Fitting a nanobody to a CULT domain

How does a protein grip a surface where oily side chains lie among acids and bases? Covering the nonpolar atoms frees water, but covering a charge without offering it a partner costs energy. This is the problem posed by our target, a CULT domain-containing protein from Desulfatirhabdium butyrativorans, and the binder facing it is a nanobody. All structures and binding effects here are predicted by computation, and none is measured.

The target sequence is: MSMVSAADATALRLKGKPERFSDALLDPGIGVRRKRETASRKEPIRCVACREPVTEERYRIVVQDSHVHVFTNPYGIVFEIGCFELAPGCRLVGLHSDEFTWFAGFSWQIAVCCGCEGHLGWRFTSDIRVFWALVLDRLT

The starting nanobody is: QVQLVESGGGLVQAEGSLRLSCLVSGDLFRYLPVGWYRQAPGKQREFVARISDSGSTKYADSVRGRFTISKDNSKKTLYLQMGSLQPEDTAVYYCRLLGYRDYWGQGTQVTVSS

A model of the two together, with the target as the first chain:
């Protein structure tokens, strides 16, 4: 289940439109509380399957002009990913590969959840840069 | 906020040794590659050595065999042990954390007298 082939990283298709899993910022017609905003501090961003803390809102970054990217692998699987400068709740699996990389100049490693080992995304590494691309529908 | 603070620079005789340290504040140190760069007067900044988050090292040809990079995750400190120093090693040495963003220290001067 958690094993992801090199093909999962191979299709390159930029479409930075979809929202992440956050609640809407305001509940229309109801002002009782703002569920999508904690008043004084942000929650960790967690694995949807096991709720392990994976990363944090403050670690979101823009890579190649967008935080969000949509890619399709050779098997037709669509991934909507968000880019993060750090993902402490991920564990890296396997060797580096540059085959079919979505980000020119970067090699990738599969990143899985430390808590449940479910596939969460990839860490991308170049000679001078590192970031994580995490599948947004696997985060909550 | 990430800050990198180098120390350990100074004046040393040729063939001498010096140990540089870089203290890195913040959460990023254990997760990202870190390295040393240097800039001699009138020259461009150049790579010296790098250590990955997994411990793999890489050295510039000009320092291989003479310099040793290491890190201590618990102390959030990067080290550069410099041996067999020569006048051409005279430079400002910079610590760098290699994330998606660039994080640089202010530098520490190393001067090797002939």
């Amino acid at each position: 289940m958690s094993m992801v082939s090199a093909a999962d990283a191979t299709a390159l298709r930029l479409k930075g439109k979809p929202e992440r899993f956050s609640d809407a910022l305001l509940d229309p017609g109801i002002g009782v509380r703002r569920k999508r905003e904690t008043a004084s501090r942000k929650e960790p961003i967690r694995c949807v399957a096991c709720r392990e803390p994976v990363t944090e809102e403050r670690y979101r970054i823009v890579v190649q002009d967008s935080h969000v990217h949509v890619f399709t692998n050779p098997y037709g699987i669509v991934f909507e990913i968000g880019c993060f400068e750090l993902a402490p709740g991920c564990r890296l699996v396997g060797l580096h590969s540059d085959e079919f990389t979505w980000f020119a100049g970067f090699s990738w490693q599969i990143a899985v959840c430390c808590g449940c080992e479910g596939h969460l995304g990839w860490r991308f590494t170049s000679d001078i840069r590192v970031f994580w691309a995490l599948v947004l529908d696997r985060l909550t | 906020q990430v800050q990198l603070v180098e120390s350990g620079g100074g004046l040393v005789q040729a063939e001498g040794s010096l140990r540089l340290s870089c203290l890195v504040s913040g959460d990023l140190f254990r997760y990202l590659p870190v390295g040393w760069y240097r800039q001699a007067p009138g020259k461009q900044r150049e790579f010296v050595a790098r250590i990955s988050d997994s411990g793999s090292t890489k050295y510039a040809d000009s320092v291989r065999g003479r310099f040793t990079i290491s890190k201590d995750n618990s102390k959030k400190t990067l080290y550069l042990q410099m041996g067999s120093l020569q006048p051409e090693d005279t430079a400002v040495y910079y610590c760098r954390l290699l994330g998606y963003r660039d994080y640089w220290g202010q530098g520490t001067q190393v001067t090797v007298s002939s």

Residues are numbered sequentially along each chain, without an antibody numbering scheme. Each variant is made from, and compared with, the best design so far, called the template. Replacements are always in the binder.

1. What follows from p.Asp27Gln and p.Tyr100Val, when Asp27 pairs with the target's Arg58 and Tyr100 lies against its Ile61, Val63, Arg129 and Phe131? Predicted binding is far weaker, and no reliable complex emerges. Losing either the charge or the broad aromatic ring could be responsible.

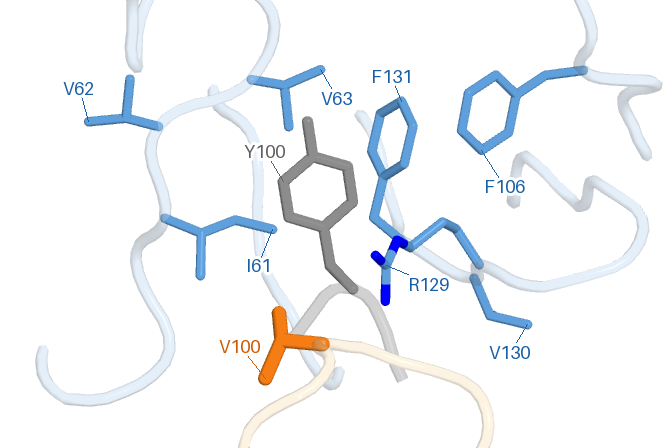
The p.Tyr100Val replacement, overlaid on the template's pose near target Val63, Arg129 and Phe131, with the old side chain gray, the new orange and target residues blue. Throughout, dashed lines are the polar contacts of just the one model drawn; a bond that most other predictions lack is treated as absent in the text.

2. Gly99 only grazes the target's Ile128, Arg129 and Val130, while Arg101 forms a salt bridge with its Glu85, so how do p.Gly99Val and p.Arg101Glu fare? They are expected to reduce affinity sharply, leaving the binding geometry uncertain. Valine may crowd a tight space, and glutamate may repel Glu85.

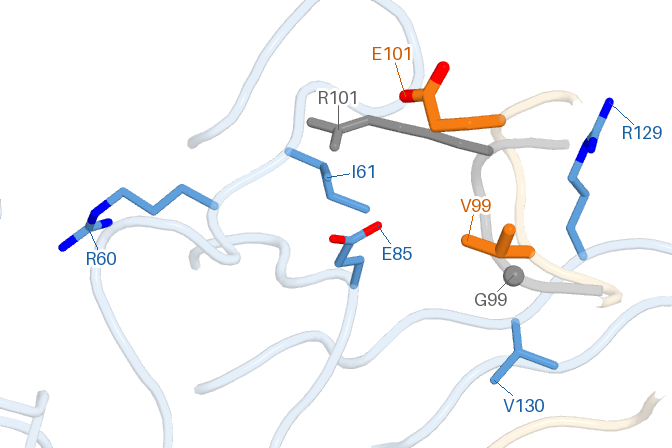
The p.Gly99Val and p.Arg101Glu replacements, overlaid on the template's pose near target Glu85 and Val130.

3. What about p.Asp27Glu with p.Gly99Ser, lengthening the acid paired with the target's Arg58 and adding a hydroxyl where glycine makes little contact? This variant is expected to be a stronger binder and becomes the template. Glu27 keeps the salt bridge and hydrogen-bonds to target Tyr59, though it approaches the like-charged Glu56. Ser99 hydrogen-bonds to target Glu85. Either new bond could explain the gain.

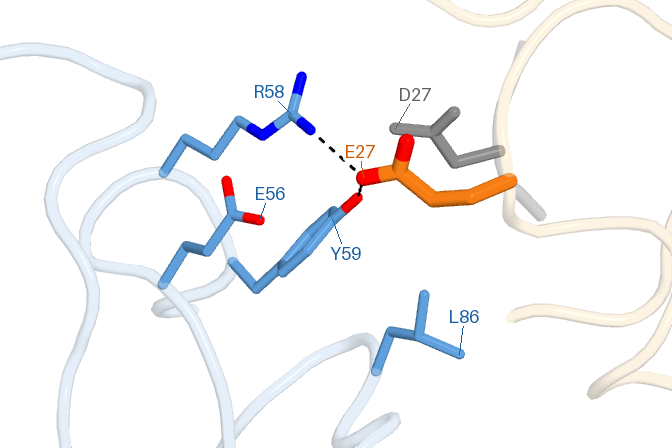
The p.Asp27Glu replacement beside target Glu56, Arg58 and Tyr59.

4. Tyr100 touches the target's Ile61, Val63, Phe106, Arg129 and Phe131, and its backbone bonds to Arg129 and Val130; what does p.Tyr100Ser do? Predicted binding is much weaker. The backbone bonds survive, but the packing disappears. Binder Glu27 also loses its contacts, while others form at target Asp127 and Ile128. Serine is probably too small to cover this largely nonpolar patch.

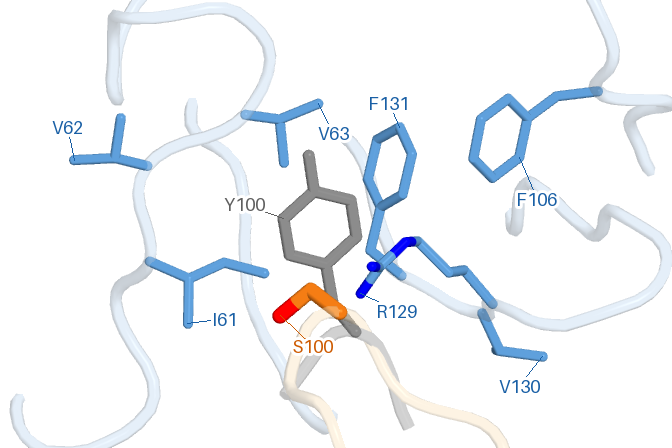
The p.Tyr100Ser replacement among target Ile61, Val63, Phe106 and Phe131.

5. Ser99 hydrogen-bonds to the target's Glu85, and histidine can also donate a hydrogen bond, so what comes of p.Ser99His? The variant is far inferior by the score, with no dependable placement on the target. The ring likely needs more room than this position offers, which would also fit the earlier result with valine.

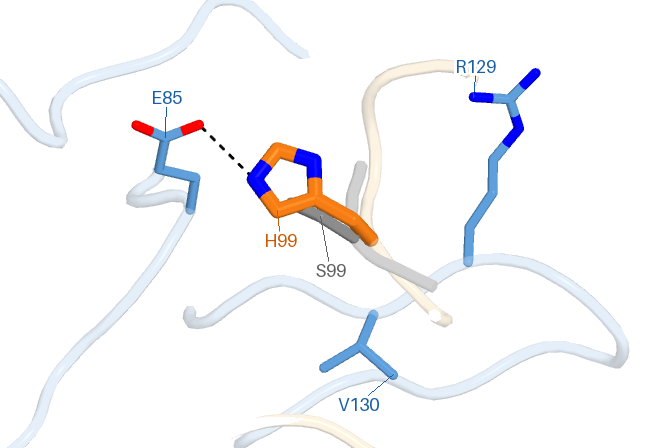
The p.Ser99His replacement near target Glu85, Arg129 and Val130.

6. Leu98 rests on the target's Ile128; what happens when p.Leu98Ile moves the side chain's branch closer to the backbone? This is expected to enhance affinity, and Ile98 joins the template. It touches both Ile128 and Arg129 of the target. The isomers are similarly oily, so shape is the likely advantage.

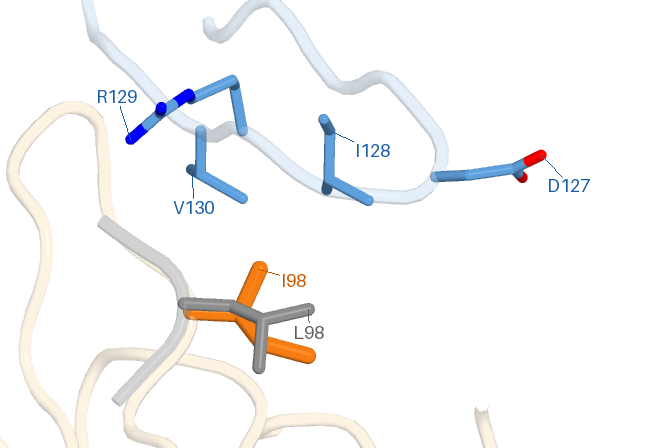
The p.Leu98Ile replacement beside target Ile128 and Arg129.

7. Suppose p.Ser99Gly removes the hydroxyl bonded to the target's Glu85, and p.Asp102Ala removes the acid paired with its Arg129? Predicted binding is about the same, and the template stays. Ala102 finds no lasting partner, but Gly99 bonds to target Val130 backbone to backbone, and binder Leu32 reaches target Leu86. These gains may offset the losses.

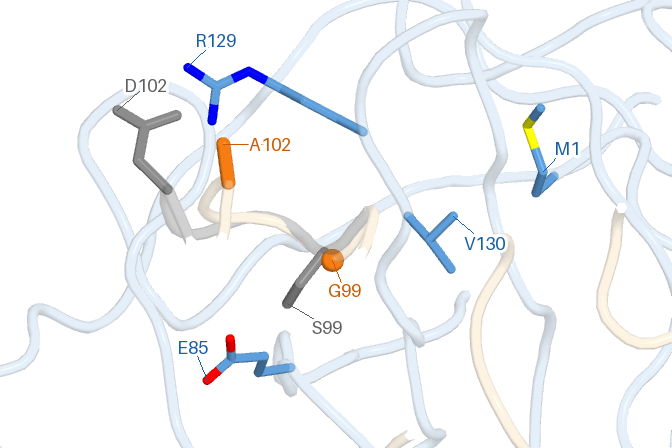
The p.Ser99Gly and p.Asp102Ala replacements near target Glu85, Arg129 and Val130.

8. Glu27 bonds to the target's Arg58 and Tyr59, Leu32 sits against its Val130 and Trp132, and Asp102 pairs with its Arg129. How do p.Glu27Asp, p.Leu32Tyr and p.Asp102Ala fare together? The variant is expected to be a much weaker binder, and its orientation is unresolved. Both Asp27 and Ala102 occur in designs that dock, so suspicion falls on tyrosine's bulk, though nothing isolates it.

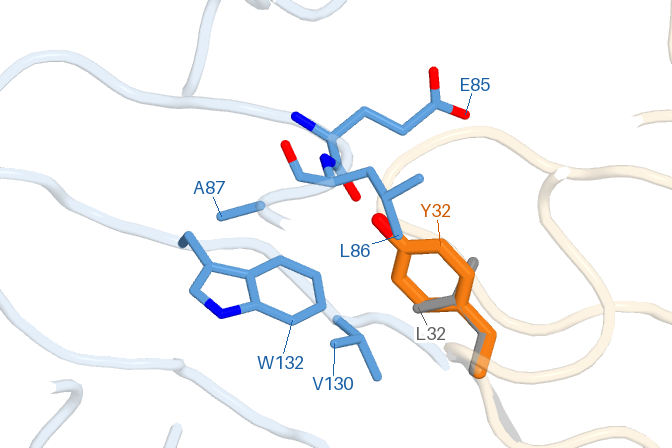
The p.Leu32Tyr replacement, overlaid on the template's pose near target Leu86, Val130 and Trp132.

9. What if p.Glu27Asp and p.Ser99Gly restore the original residues at the positions bonding to the target's Arg58, Tyr59 and Glu85? Predicted binding is weaker. Asp27 scarcely reaches Arg58, Gly99 trades the Glu85 bond for a backbone bond to target Val130, and binder Leu28 leaves Tyr59. Since Gly99 is tolerated in variant 7, the shorter acid may be the greater cost here.

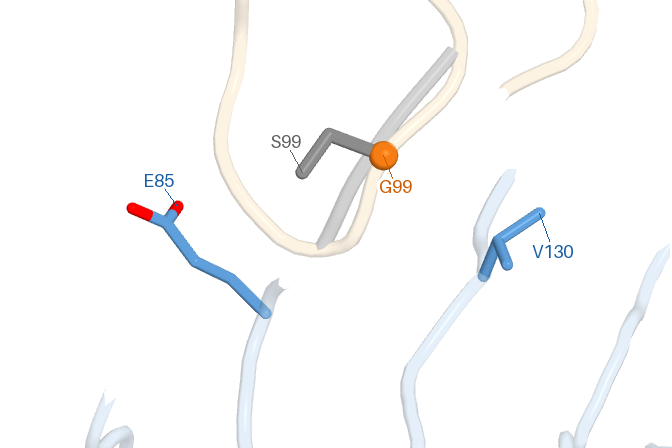
The p.Ser99Gly replacement near target Glu85 and Val130.

10. Asp53 forms a salt bridge with the target's Arg123, and Tyr103 both touches and hydrogen-bonds to its Glu85; where do p.Asp53Pro and p.Tyr103Gly lead? They are expected to reduce affinity greatly, and no convincing complex is found. Both polar side chains are gone, and proline's rigidity or glycine's flexibility may also disturb the loops.

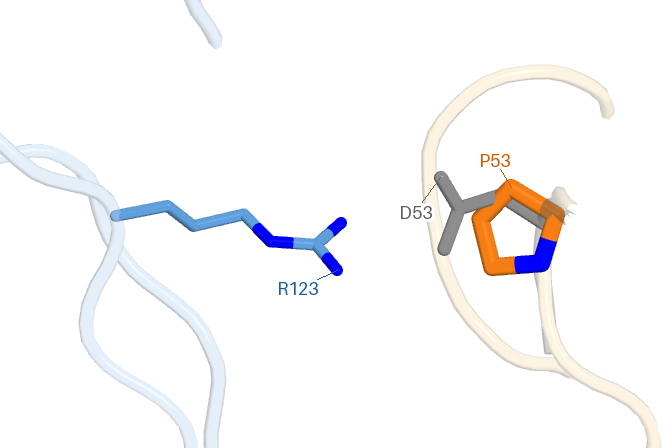
The p.Asp53Pro replacement, overlaid on the template's pose near target Arg123.

11. Leu28 lies on the target's Tyr59 and Leu86, Arg50 bonds to its Asp127 backbone, and Tyr103 bonds to its Glu85. What do p.Leu28Trp, p.Arg50Lys and p.Tyr103Arg bring? The variant is superior by the score, and all three carry forward. Trp28 spreads across Tyr59, Glu85 and Leu86, Lys50 keeps the backbone bond, and Arg103 makes a salt bridge with Glu85. Binder Tyr31 gains a backbone bond to target Arg123, while binder Glu27 lets go of its partners. Wider packing and charge pairing plausibly help, but their shares are unknown.

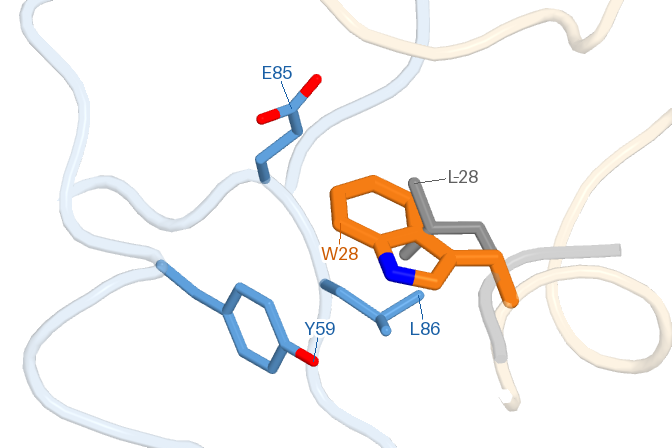
The p.Leu28Trp replacement beside target Tyr59, Glu85 and Leu86.

12. Leu32 now touches the target's Leu86, Val130 and Trp132, Pro33 its Val130, and Ile98 its Ile128 and Arg129. What results from p.Leu32Ala, p.Pro33His and p.Ile98Leu? Predicted binding is far weaker. Ala32 holds no consistent contact, His33 merely brushes the target, and Leu98 packs against Ile128 alone. Nonpolar contact thins at all three positions, probably outweighing the bonds that binder Glu27 regains.

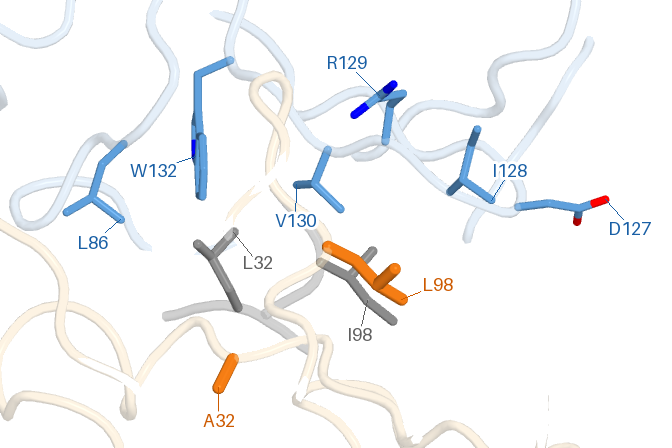
The p.Leu32Ala and p.Ile98Leu replacements near target Leu86, Ile128, Val130 and Trp132.

13. And p.Trp28Leu, p.Lys50Arg and p.Ile98Leu, where tryptophan covers the target's Tyr59, Glu85 and Leu86, lysine bonds to its Asp127 backbone, and isoleucine touches its Ile128 and Arg129? This is expected to be a much weaker binder. Leu28 retains only Leu86, and Leu98 loses its Arg129 packing, although it takes over Ser99's backbone bond to target Val130. Arg50 preserves the Asp127 bond, so reduced packing seems the likelier cause.

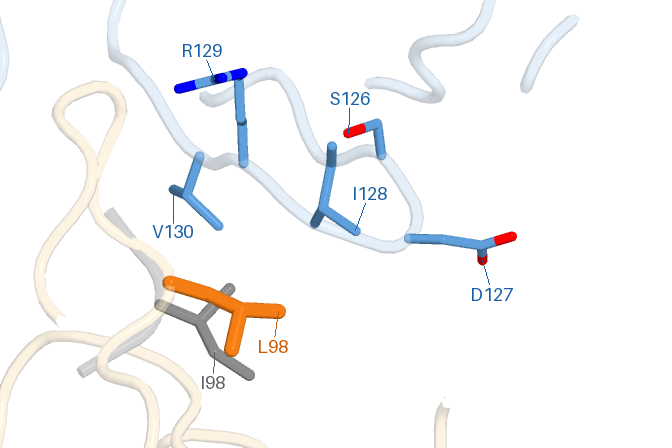
The p.Ile98Leu replacement beside target Ile128, Arg129 and Val130.

14. Leu32 spans the target's Leu86, Val130 and Trp132, while Arg96 leans on its Ile128 and bonds to that residue's backbone; what of p.Leu32Ile and p.Arg96Tyr? The variant is inferior by the score. Ile32 keeps only Trp132, Tyr96 makes glancing contact, and binder Ser99 loses target Glu85. The isomer swap that helps at position 98 seems to fit less well here, though Tyr96 may account for the decline.

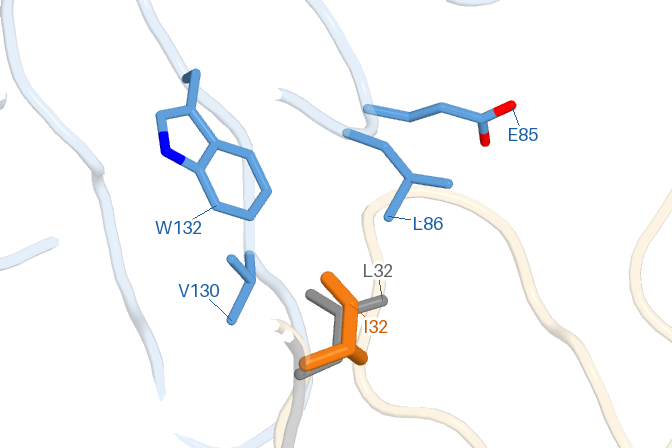
The p.Leu32Ile replacement near target Leu86, Val130 and Trp132.

15. How does the interface take p.Leu32Glu, p.Lys50Asn and p.Ile98Val, which alter the contacts with the target's Leu86, Val130 and Trp132, its Asp127 backbone, and its Ile128 and Arg129, respectively? Predicted binding is far weaker, with no trustworthy arrangement of the two proteins. A charge among oily residues could be costly, as could the shorter reach of asparagine and valine.

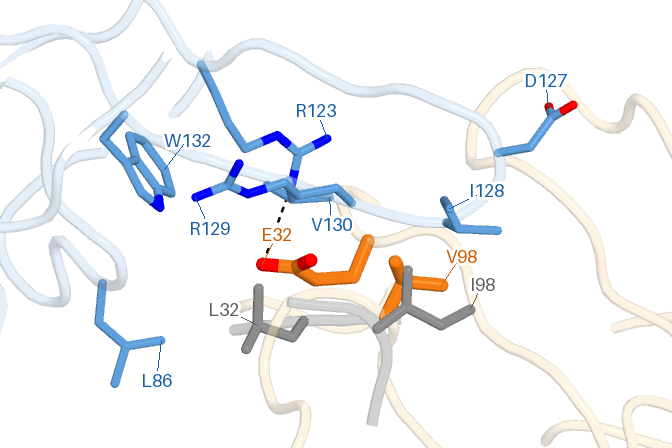
The p.Leu32Glu and p.Ile98Val replacements near target Leu86, Ile128, Val130 and Trp132.

16. Tyr100 covers the target's Ile61, Val63, Arg129 and Phe131, and Arg103 pairs with its Glu85; what happens with p.Tyr100Arg and p.Arg103Gln? They are expected to reduce affinity steeply, and the model settles on no clear complex. Arginine is large, but it would bring positive charge to a mostly nonpolar patch beside Arg129. Glutamine also forfeits a salt bridge.

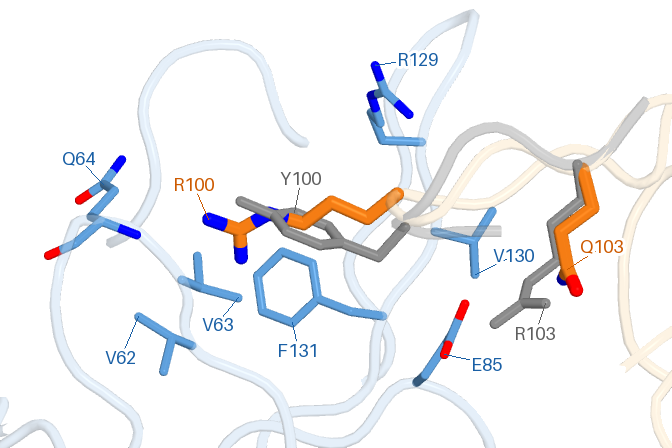
The p.Tyr100Arg and p.Arg103Gln replacements, overlaid on the template's pose near target Val63, Glu85, Arg129 and Phe131.

17. What does p.Leu32Glu do by itself, where leucine meets the target's Leu86, Val130 and Trp132? The variant is far inferior by the score, again without a reliable binding geometry. Nonpolar neighbors presumably cannot repay a carboxylate for the water it sheds. This replacement could suffice to explain variant 15, leaving Asn50 and Val98 unjudged.

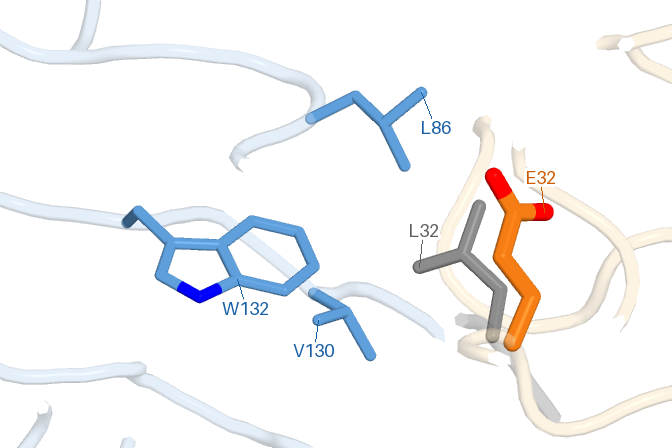
The p.Leu32Glu replacement, overlaid on the template's pose near target Leu86, Val130 and Trp132.

18. Arg101 lies along the target's Glu85 and forms a salt bridge with it, so what is the effect of p.Arg101Ser? Predicted binding is essentially unchanged, and the template is kept. Ser101 hydrogen-bonds to Glu85 through both side chain and backbone, and binder Tyr100 now touches that acid too. With binder Arg103 still supplying a countercharge, a neutral donor appears sufficient.

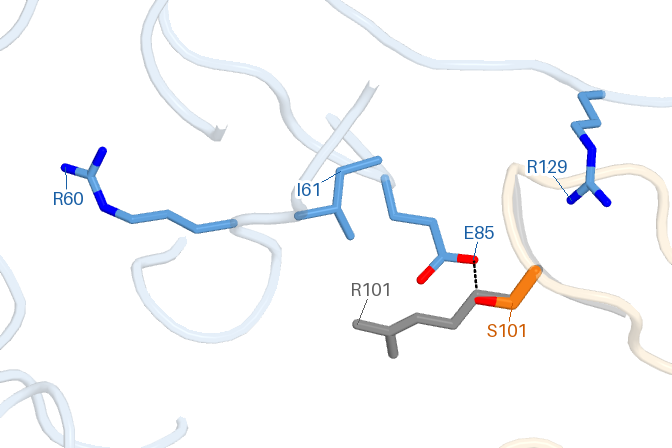
The p.Arg101Ser replacement near target Arg60, Ile61 and Glu85.

The best design overall is variant 11, carrying p.Asp27Glu, p.Leu28Trp, p.Arg50Lys, p.Leu98Ile, p.Gly99Ser and p.Tyr103Arg. Its interface is modelled with confidence, and its predicted binding is far stronger than that of the starting nanobody.

Its sequence is: QVQLVESGGGLVQAEGSLRLSCLVSGEWFRYLPVGWYRQAPGKQREFVAKISDSGSTKYADSVRGRFTISKDNSKKTLYLQMGSLQPEDTAVYYCRLISYRDRWGQGTQVTVSS

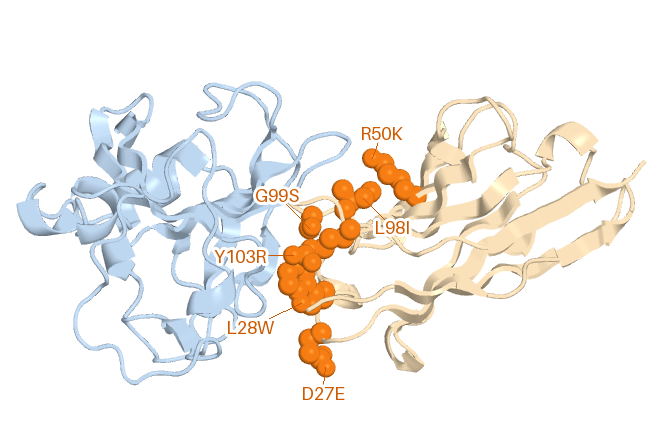
The whole final complex, with the target pale blue, the binder pale orange and side chains that differ from the start as orange spheres.

What, then, does this target want? The predictions favor well-fitted nonpolar contacts: in the binder, Tyr100 over the target's Ile61, Val63 and Phe131, Leu32 against its Leu86, Val130 and Trp132, and Ile98 on its Ile128 and Arg129. Single replacements support each choice. Binder Trp28, over target Tyr59 and Leu86, also looks favorable, though it is tested only in combination.

Around this core, the predictions favor a small residue at binder position 99 and hydrogen-bond donors or positive charge facing target Glu85, as at positions 101 and 103. Binder Asp53 pairs with target Arg123, and Lys50 and Arg96 bond to the target's backbone, but their separate worth is untested. The salt bridges from positions 27, 101 and 102 appear negotiable. The changes to avoid are bulk at 99, an acid at 32 and loss of the ring at 100, and probably an acid facing Glu85.